# A nanobody against Maribacter chorismate mutase

The starting design is a nanobody that rests against a helical surface of chorismate mutase from Maribacter, using its CDR1 and CDR2 loops and part of its framework. All structures and binding effects described here are computed, and none has been measured experimentally.

Target sequence: MQTEAVYSSDLTFNLEIWKRELKFHLSELDMFQKKLEEIAGREDNGQSSLDLENFQNRILIERDAIGKLLHRCRAKLGNLHSADHYKNIDGQVQYEKRPLYDDLKHYIKLHYDFKEDIMEFFLKWL

Starting nanobody: QVQLVETGGGLVQPGGSLRLSCTASGFTFIDYVVTWYRQAPGKQRELVAVILVPLDVTNYTDSVRGRFTISRDNTKNMVYLQMNSLKPEDTAVYYCNVGTDDSWGQGTQVTVSS

Numbering runs sequentially along each chain, without an antibody scheme. In CDR2, binder Val50, Leu52 and Val57 gather around target Ile61, while binder Pro54 and Leu55 meet a patch formed by target Asp103, His106, Tyr107 and Leu110. In CDR1, Asp31 hydrogen-bonds to target His106, and Val33 lies against target Arg58. Framework Tyr37 and Leu47 cover target Leu50, Asn54 and Asn57.

Every substitution is in the binder. Each mutant is built from and compared with the reference, the best design so far.

## Mutant 1

Q: Binder Leu52 lies against target Arg58 and Ile61, while binder Asn59 grazes target Asn57, Leu60 and Ile61. What happens with tryptophan in place of Leu52 and phenylalanine in place of Asn59?

A: The pair is predicted to diminish binding sharply. No reliable pose emerges, though two bulky rings may crowd target Ile61.

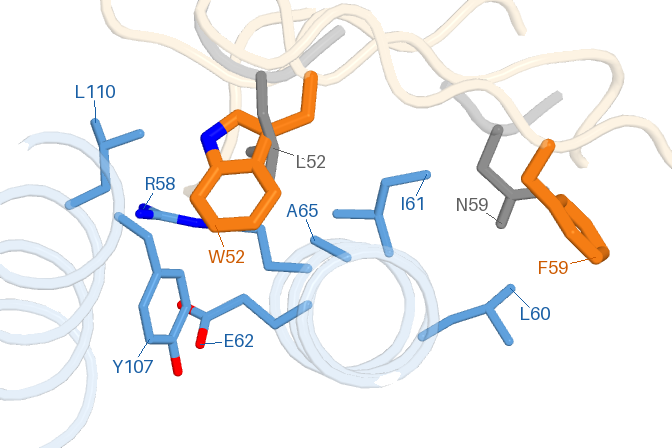
Tryptophan 52 and phenylalanine 59 near target Arg58, Leu60 and Ile61, with old side chains gray, new ones orange and target residues blue. The close-ups each come from a single predicted structure, whose polar contacts are dashed; the text counts only contacts that most of the models share.

## Mutant 2

Q: Binder Tyr32 skims target Leu110, Val33 meets target Arg58, and Leu55 covers target Asp103, Tyr107 and Leu110. What about phenylalanine in place of Tyr32, glutamine in place of Val33 and aspartate in place of Leu55?

A: This mutant is predicted to destabilize the complex severely. Its placement is uncertain, but making two hydrophobic contacts polar, with one acid near target Asp103, is plausibly costly.

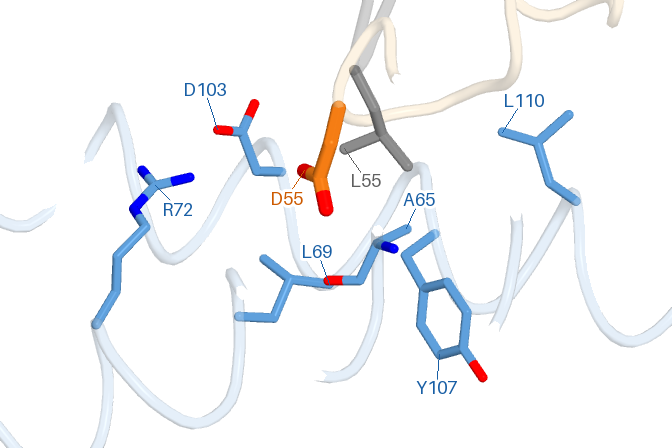
Aspartate 55, overlaid on the reference pose, near target Asp103, Tyr107 and Leu110.

## Mutant 3

Q: Binder Pro54 touches target His106, and Val57 touches target Ile61, Asp64 and Ala65. How do phenylalanine in place of Pro54 and leucine in place of Val57 fare?

A: They are predicted to boost binding, and this mutant becomes the reference. Phe54 spans target Asp103, His106, Tyr107 and Leu110, while Leu57 adds target Lys68. Binder Leu55 gives up target Asp103 and Tyr107. The ring probably covers this patch more fully, although either substitution could contribute.

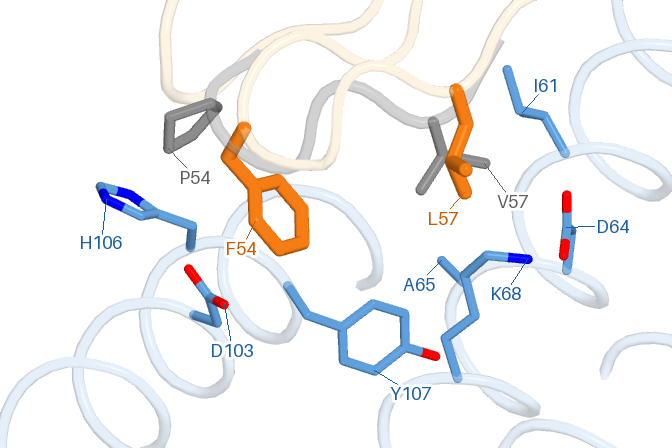
Phenylalanine 54 and leucine 57 with target Ile61, Lys68, His106 and Tyr107.

## Mutant 4

Q: Binder Leu52 now contacts target Ile61 and Leu110, Leu55 meets target Ala65, and Leu57 spans target Ile61, Asp64, Ala65 and Lys68. What follows from methionine in place of Leu52, isoleucine in place of Leu55 and valine in place of Leu57?

A: The combination is predicted to stabilize the complex and is carried forward as the reference. Met52 adds target Glu62, Ile55 adds target Lys68 and Leu69, and Val57 keeps leucine's partners. Together, these shapes seem to fit the helix more closely.

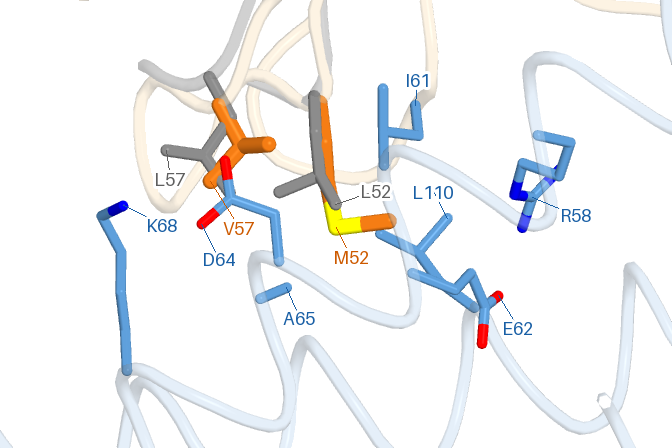
Methionine 52 and valine 57 with target Ile61, Glu62, Lys68 and Leu110.

## Mutant 5

Q: Binder Val33 rests on target Arg58 and Ile61, and Phe54 covers the target's His106 patch. What is the effect of glutamate in place of each?

A: A steep loss of binding is predicted, with no dependable pose. Burying charges beside hydrophobic side chains and target Asp103 probably outweighs any attraction to target Arg58.

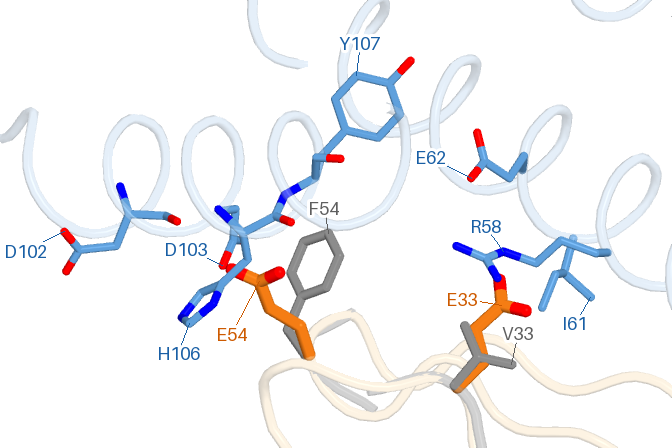
Glutamates 33 and 54, overlaid on the reference pose, near target Arg58, Asp103 and His106.

## Mutant 6

Q: Binder Asp31 hydrogen-bonds to target His106, and Ile55 contacts target Ala65, Lys68 and Leu69. What about asparagine in place of Asp31 and phenylalanine in place of Ile55?

A: These are predicted to diminish binding. Asn31 only brushes the target. Phe55 leaves target Lys68 and reaches target Asp103, Tyr107 and Leu110, while binder Phe54 loses target Tyr107. The neighboring rings may compete for one patch.

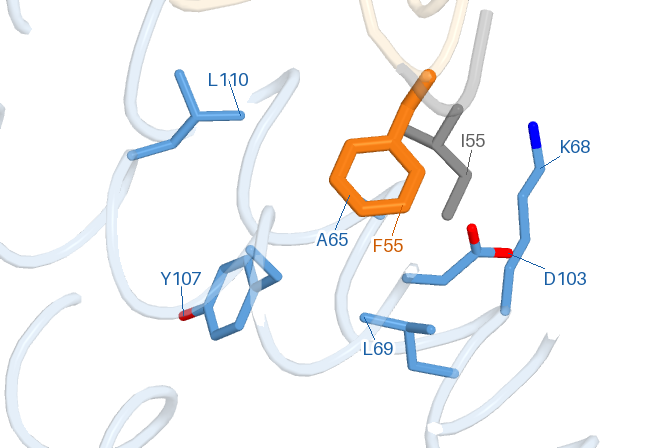
Phenylalanine 55 among target Ala65, Leu69, Asp103 and Tyr107.

## Mutant 7

Q: Binder Val33 touches target Arg58 and Ile61, Met52 touches target Ile61, Glu62 and Leu110, and Asp101 sits near the like-charged target Asp51. How do isoleucine in place of Val33, leucine in place of Met52 and glycine in place of Asp101 fare?

A: Together they are predicted to destabilize the complex greatly. Ile33 keeps the same partners, Leu52 makes only glancing contact, and Gly101 has no lasting partner. Branched leucine may lack methionine's reach.

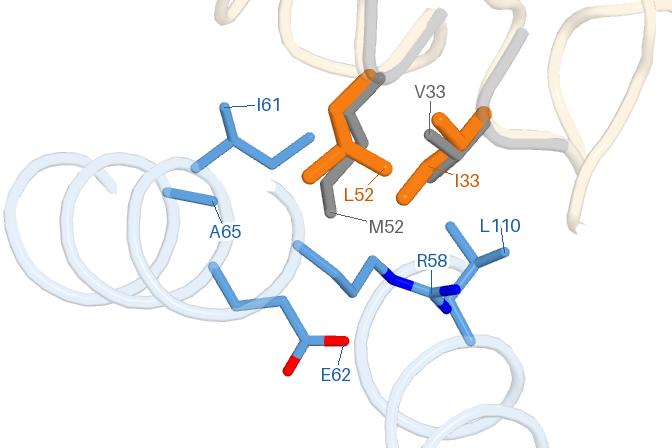
Leucine 52 and isoleucine 33 near target Arg58, Ile61 and Glu62.

## Mutant 8

Q: Binder Phe54 covers the target's His106 patch, and Val57 lies along target Ile61, Asp64, Ala65 and Lys68. What happens with glutamine in place of Phe54 and histidine in place of Val57?

A: Predicted binding diminishes drastically. Without a trustworthy pose, one can only suspect that polar side chains replace the hydrophobic packing poorly.

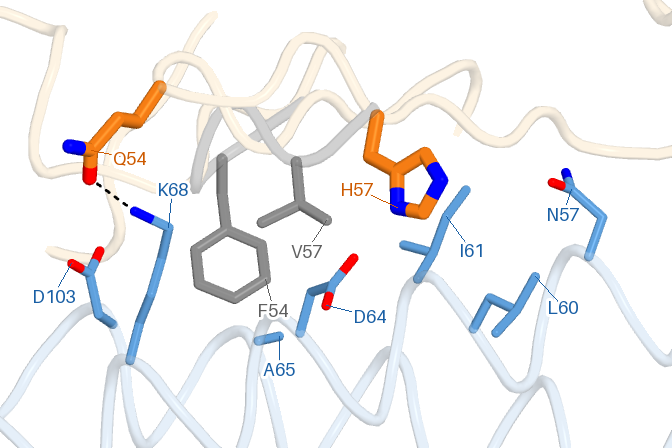
Glutamine 54 and histidine 57 near target Ile61, Asp64, Lys68 and Asp103.

## Mutant 9

Q: Starting from those same contacts, what about methionine in place of Phe54 and isoleucine in place of Val57?

A: This pair is predicted to destabilize the complex strongly, and its geometry is unresolved. Hydrophobicity alone appears insufficient: the flat ring, the compact valine or both may matter.

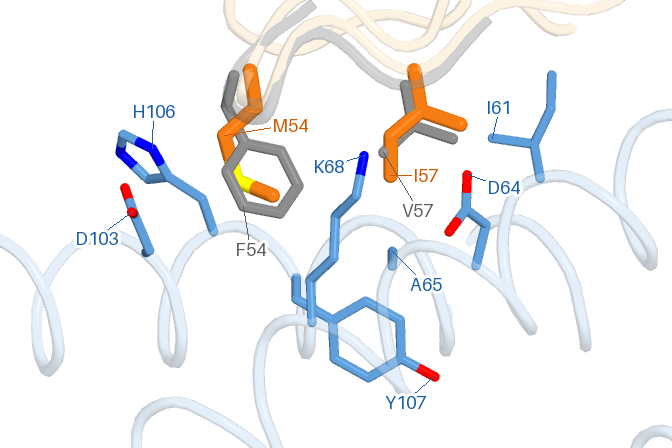
Methionine 54 and isoleucine 57 near target Ile61, Ala65, His106 and Tyr107.

## Mutant 10

Q: Binder Met52 and Val57 flank target Ile61, and Phe54 covers the target's His106 patch. What follows from asparagine in place of Met52, leucine in place of Phe54 and isoleucine in place of Val57?

A: The set is predicted to diminish binding greatly. Asn52 scarcely reaches the target, Leu54 loses target Leu110, and Ile57 loses target Lys68. Thinner packing across CDR2 is the likely cause.

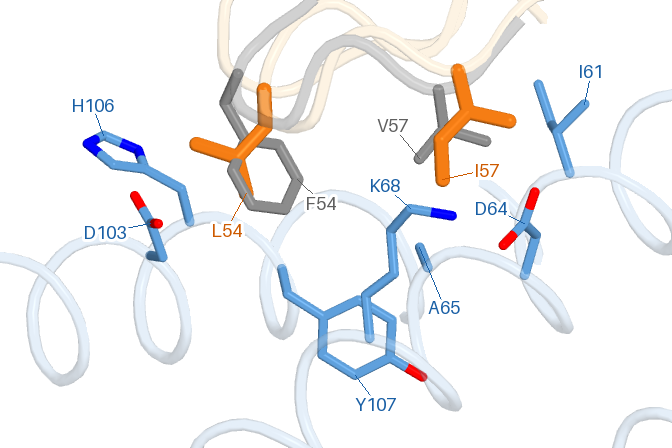
Leucine 54 and isoleucine 57 with target Ile61, Lys68, His106 and Tyr107.

## Mutant 11

Q: Binder Met52 bridges target Ile61, Glu62 and Leu110, beside Phe54 on the target's His106 patch. How do leucine in place of Met52 and valine in place of Phe54 fare?

A: The complex is predicted to be heavily destabilized. Leu52 retains only target Leu110, and Val54 only target His106. The shorter side chains probably leave this surface underfilled.

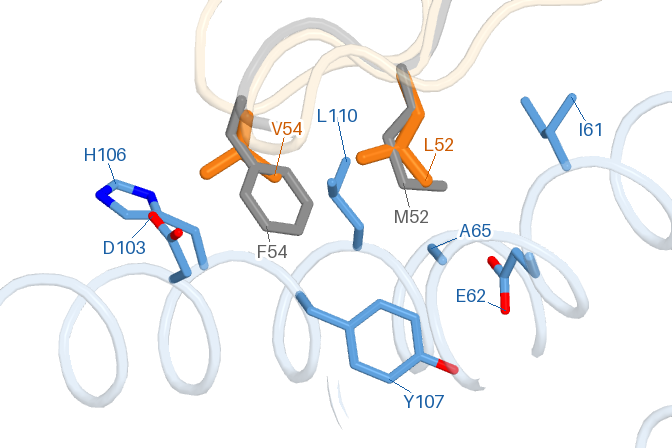
Leucine 52 and valine 54 with target Ile61, His106 and Leu110.

## Mutant 12

Q: Binder Met52 and Phe54 share target Leu110, while Ile55 meets target Ala65, Lys68 and Leu69. What about leucine in place of Met52, aspartate in place of Phe54 and leucine in place of Ile55?

A: These are predicted to diminish binding severely. No clear pose is found, but trading a ring for an acid beside target Asp103 may contribute.

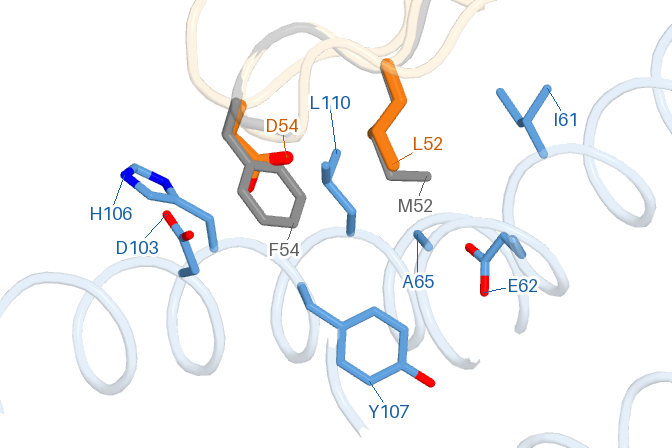
Leucine 52 and aspartate 54, overlaid on the reference pose, near target Ile61, Asp103 and Leu110.

## Mutant 13

Q: Binder Ile30 and Asp31 contact target His106, and Val50 touches target Ile61. What happens with tyrosine in place of Ile30, valine in place of Asp31 and leucine in place of Val50?

A: Strong destabilization is predicted. Neither new CDR1 residue holds a contact. The leucine adds target Asn57, but binder Val33, Tyr37 and Ile55 lose packing against target Arg58, Asn54 and Lys68, respectively. The nanobody may have shifted on the helix.

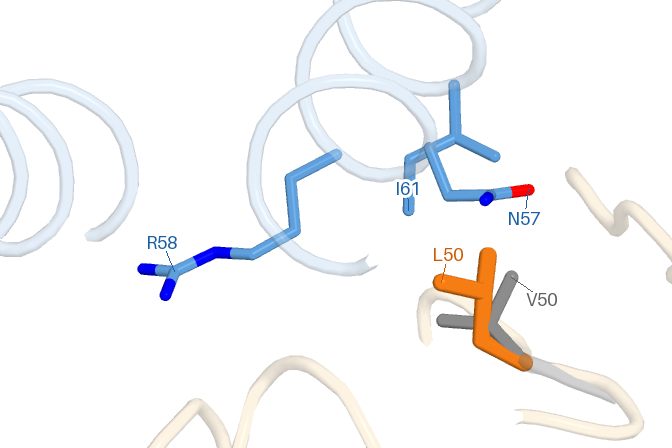
Leucine at binder position 50 beside target Asn57, Arg58 and Ile61.

## Mutant 14

Q: Binder Met52 touches target Ile61, Glu62 and Leu110, and binder Asn59 hydrogen-bonds to target Asn57. What follows from leucine in place of Met52 and valine in place of Asn59?

A: The pair is predicted to diminish binding steeply, leaving no credible pose. Valine's side chain cannot hydrogen-bond, which may compound the loss of methionine's reach.

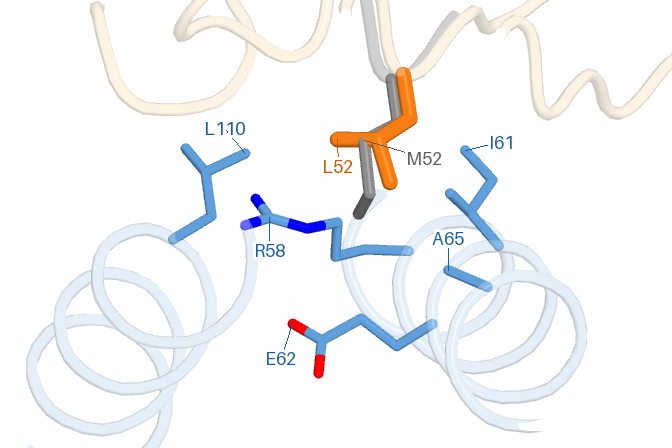
Leucine 52 near target Ile61, Glu62 and Leu110.

## Mutant 15

Q: Binder Tyr32 skims target Leu110, part of the patch under Phe54. How do serine in place of Tyr32 and histidine in place of Phe54 fare?

A: They are predicted to destabilize the complex greatly. The arrangement is uncertain, but histidine may be too small and polar, and serine may support CDR1 less well.

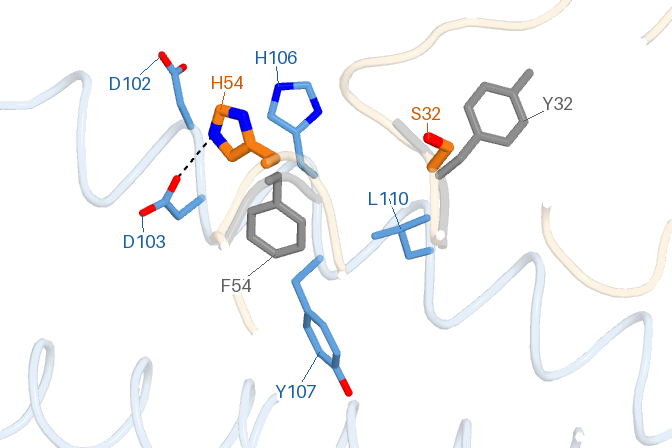
Histidine 54 and serine 32 near target Asp103, His106 and Leu110.

## Mutant 16

Q: Binder Met52 and Phe54 span the surface from target Ile61 to His106, and Asp101 lies near target Asp51. What about phenylalanine in place of Met52, methionine in place of Phe54 and serine in place of Asp101?

A: Binding is predicted to diminish sharply, with no settled pose to explain why. The ring and the flexible chain may each suit only their own site.

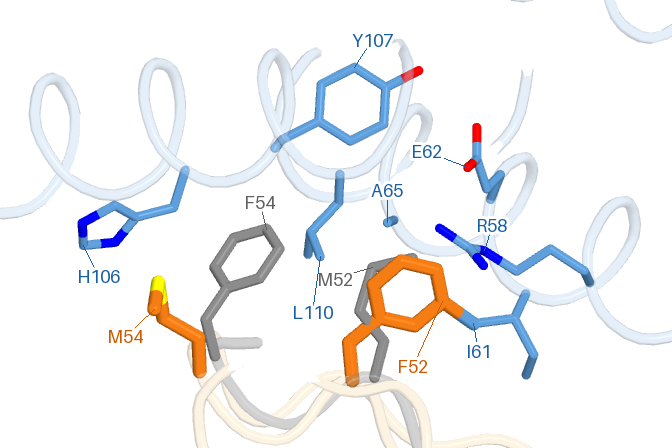
Phenylalanine 52 and methionine 54 near target Ile61, Glu62, His106 and Leu110.

## Mutant 17

Q: Binder Tyr32 grazes target Leu110, Phe54 covers the target's His106 patch, and Asn59 hydrogen-bonds to target Asn57. What happens with phenylalanine in place of Tyr32, valine in place of Phe54 and arginine in place of Asn59?

A: This mutant is predicted to destabilize the complex severely. Phe32 remains peripheral, Val54 misses target Tyr107 and Leu110, and Arg59 trades the hydrogen bond for contact with target Leu60 and Ile61. The new packing apparently cannot offset those losses.

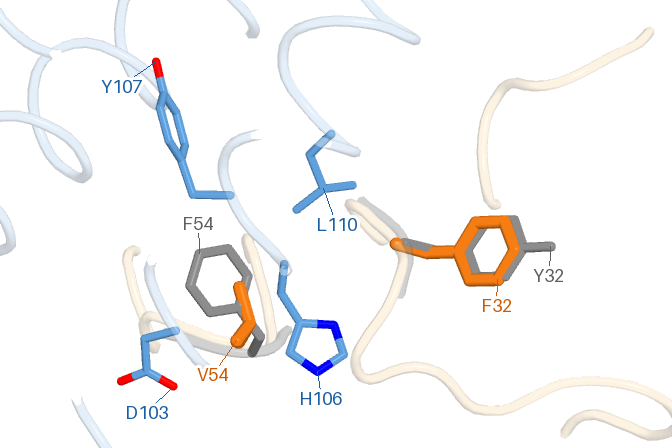
Valine 54 and phenylalanine 32 with target Asp103, His106, Tyr107 and Leu110.

## Mutant 18

Q: Binder Asp31 hydrogen-bonds to target His106, and Asp101 lies near target Asp51. What is the effect of glycine in place of each?

A: The pair is predicted to boost binding and joins the reference. Gly31 only brushes target His106 and Leu110, and Gly101 has no persistent contact, so new packing does not explain the gain. Relief of repulsion from target Asp51 might, though neither substitution is tested alone.

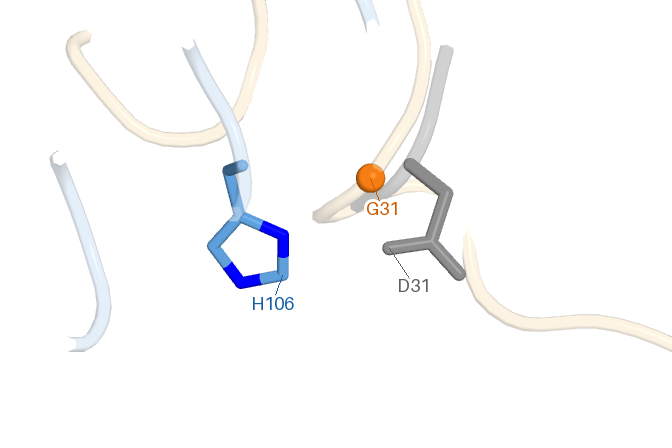
Glycine 31 near target His106.

## The best design

Mutant 18 is the best overall, with predicted binding far better than that of the starting design. It carries Gly31, Met52, Phe54, Ile55 and Gly101, with position 57 back at valine.

Final nanobody: QVQLVETGGGLVQPGGSLRLSCTASGFTFIGYVVTWYRQAPGKQRELVAVIMVFIDVTNYTDSVRGRFTISRDNTKNMVYLQMNSLKPEDTAVYYCNVGTGDSWGQGTQVTVSS

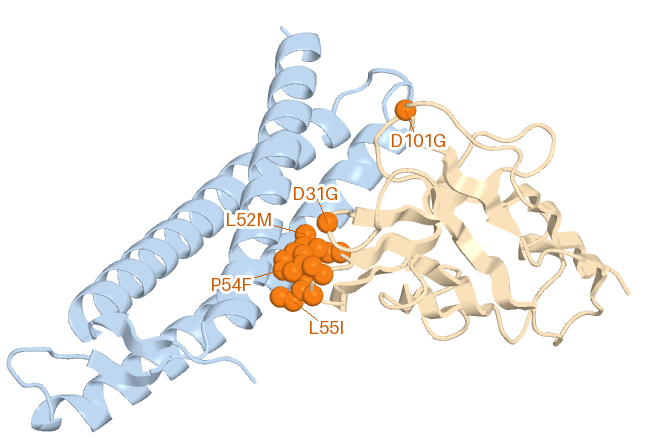
The final complex, with the target pale blue, the binder pale orange and side chains that differ from the start as orange spheres.

## What this target wants

The predictions favor a closely fitted hydrophobic CDR2. Phe54 lays an aromatic ring across target Asp103, His106, Tyr107 and Leu110, and flexible Met52 bridges target Ile61, Glu62 and Leu110. Aliphatic Ile55 and Val57 follow the helix around target Ala65 and Lys68, while binder Val33 and Val50 help enclose target Ile61.

Beside this core, the favored design keeps framework Leu47 against the helix, along with hydrogen bonds from binder Tyr37 to target Asn54 and from binder Asn59 to target Asn57. Glycines at binder positions 31 and 101 are favored together over aspartates.

Because substitutions always come in groups, lessons about single positions remain inferences. With that caution, the predictions argue against polar or charged residues at binder positions 33, 52, 54, 55 and 57, a second ring at 55, and replacing Met52 or Phe54 even with other hydrophobic residues.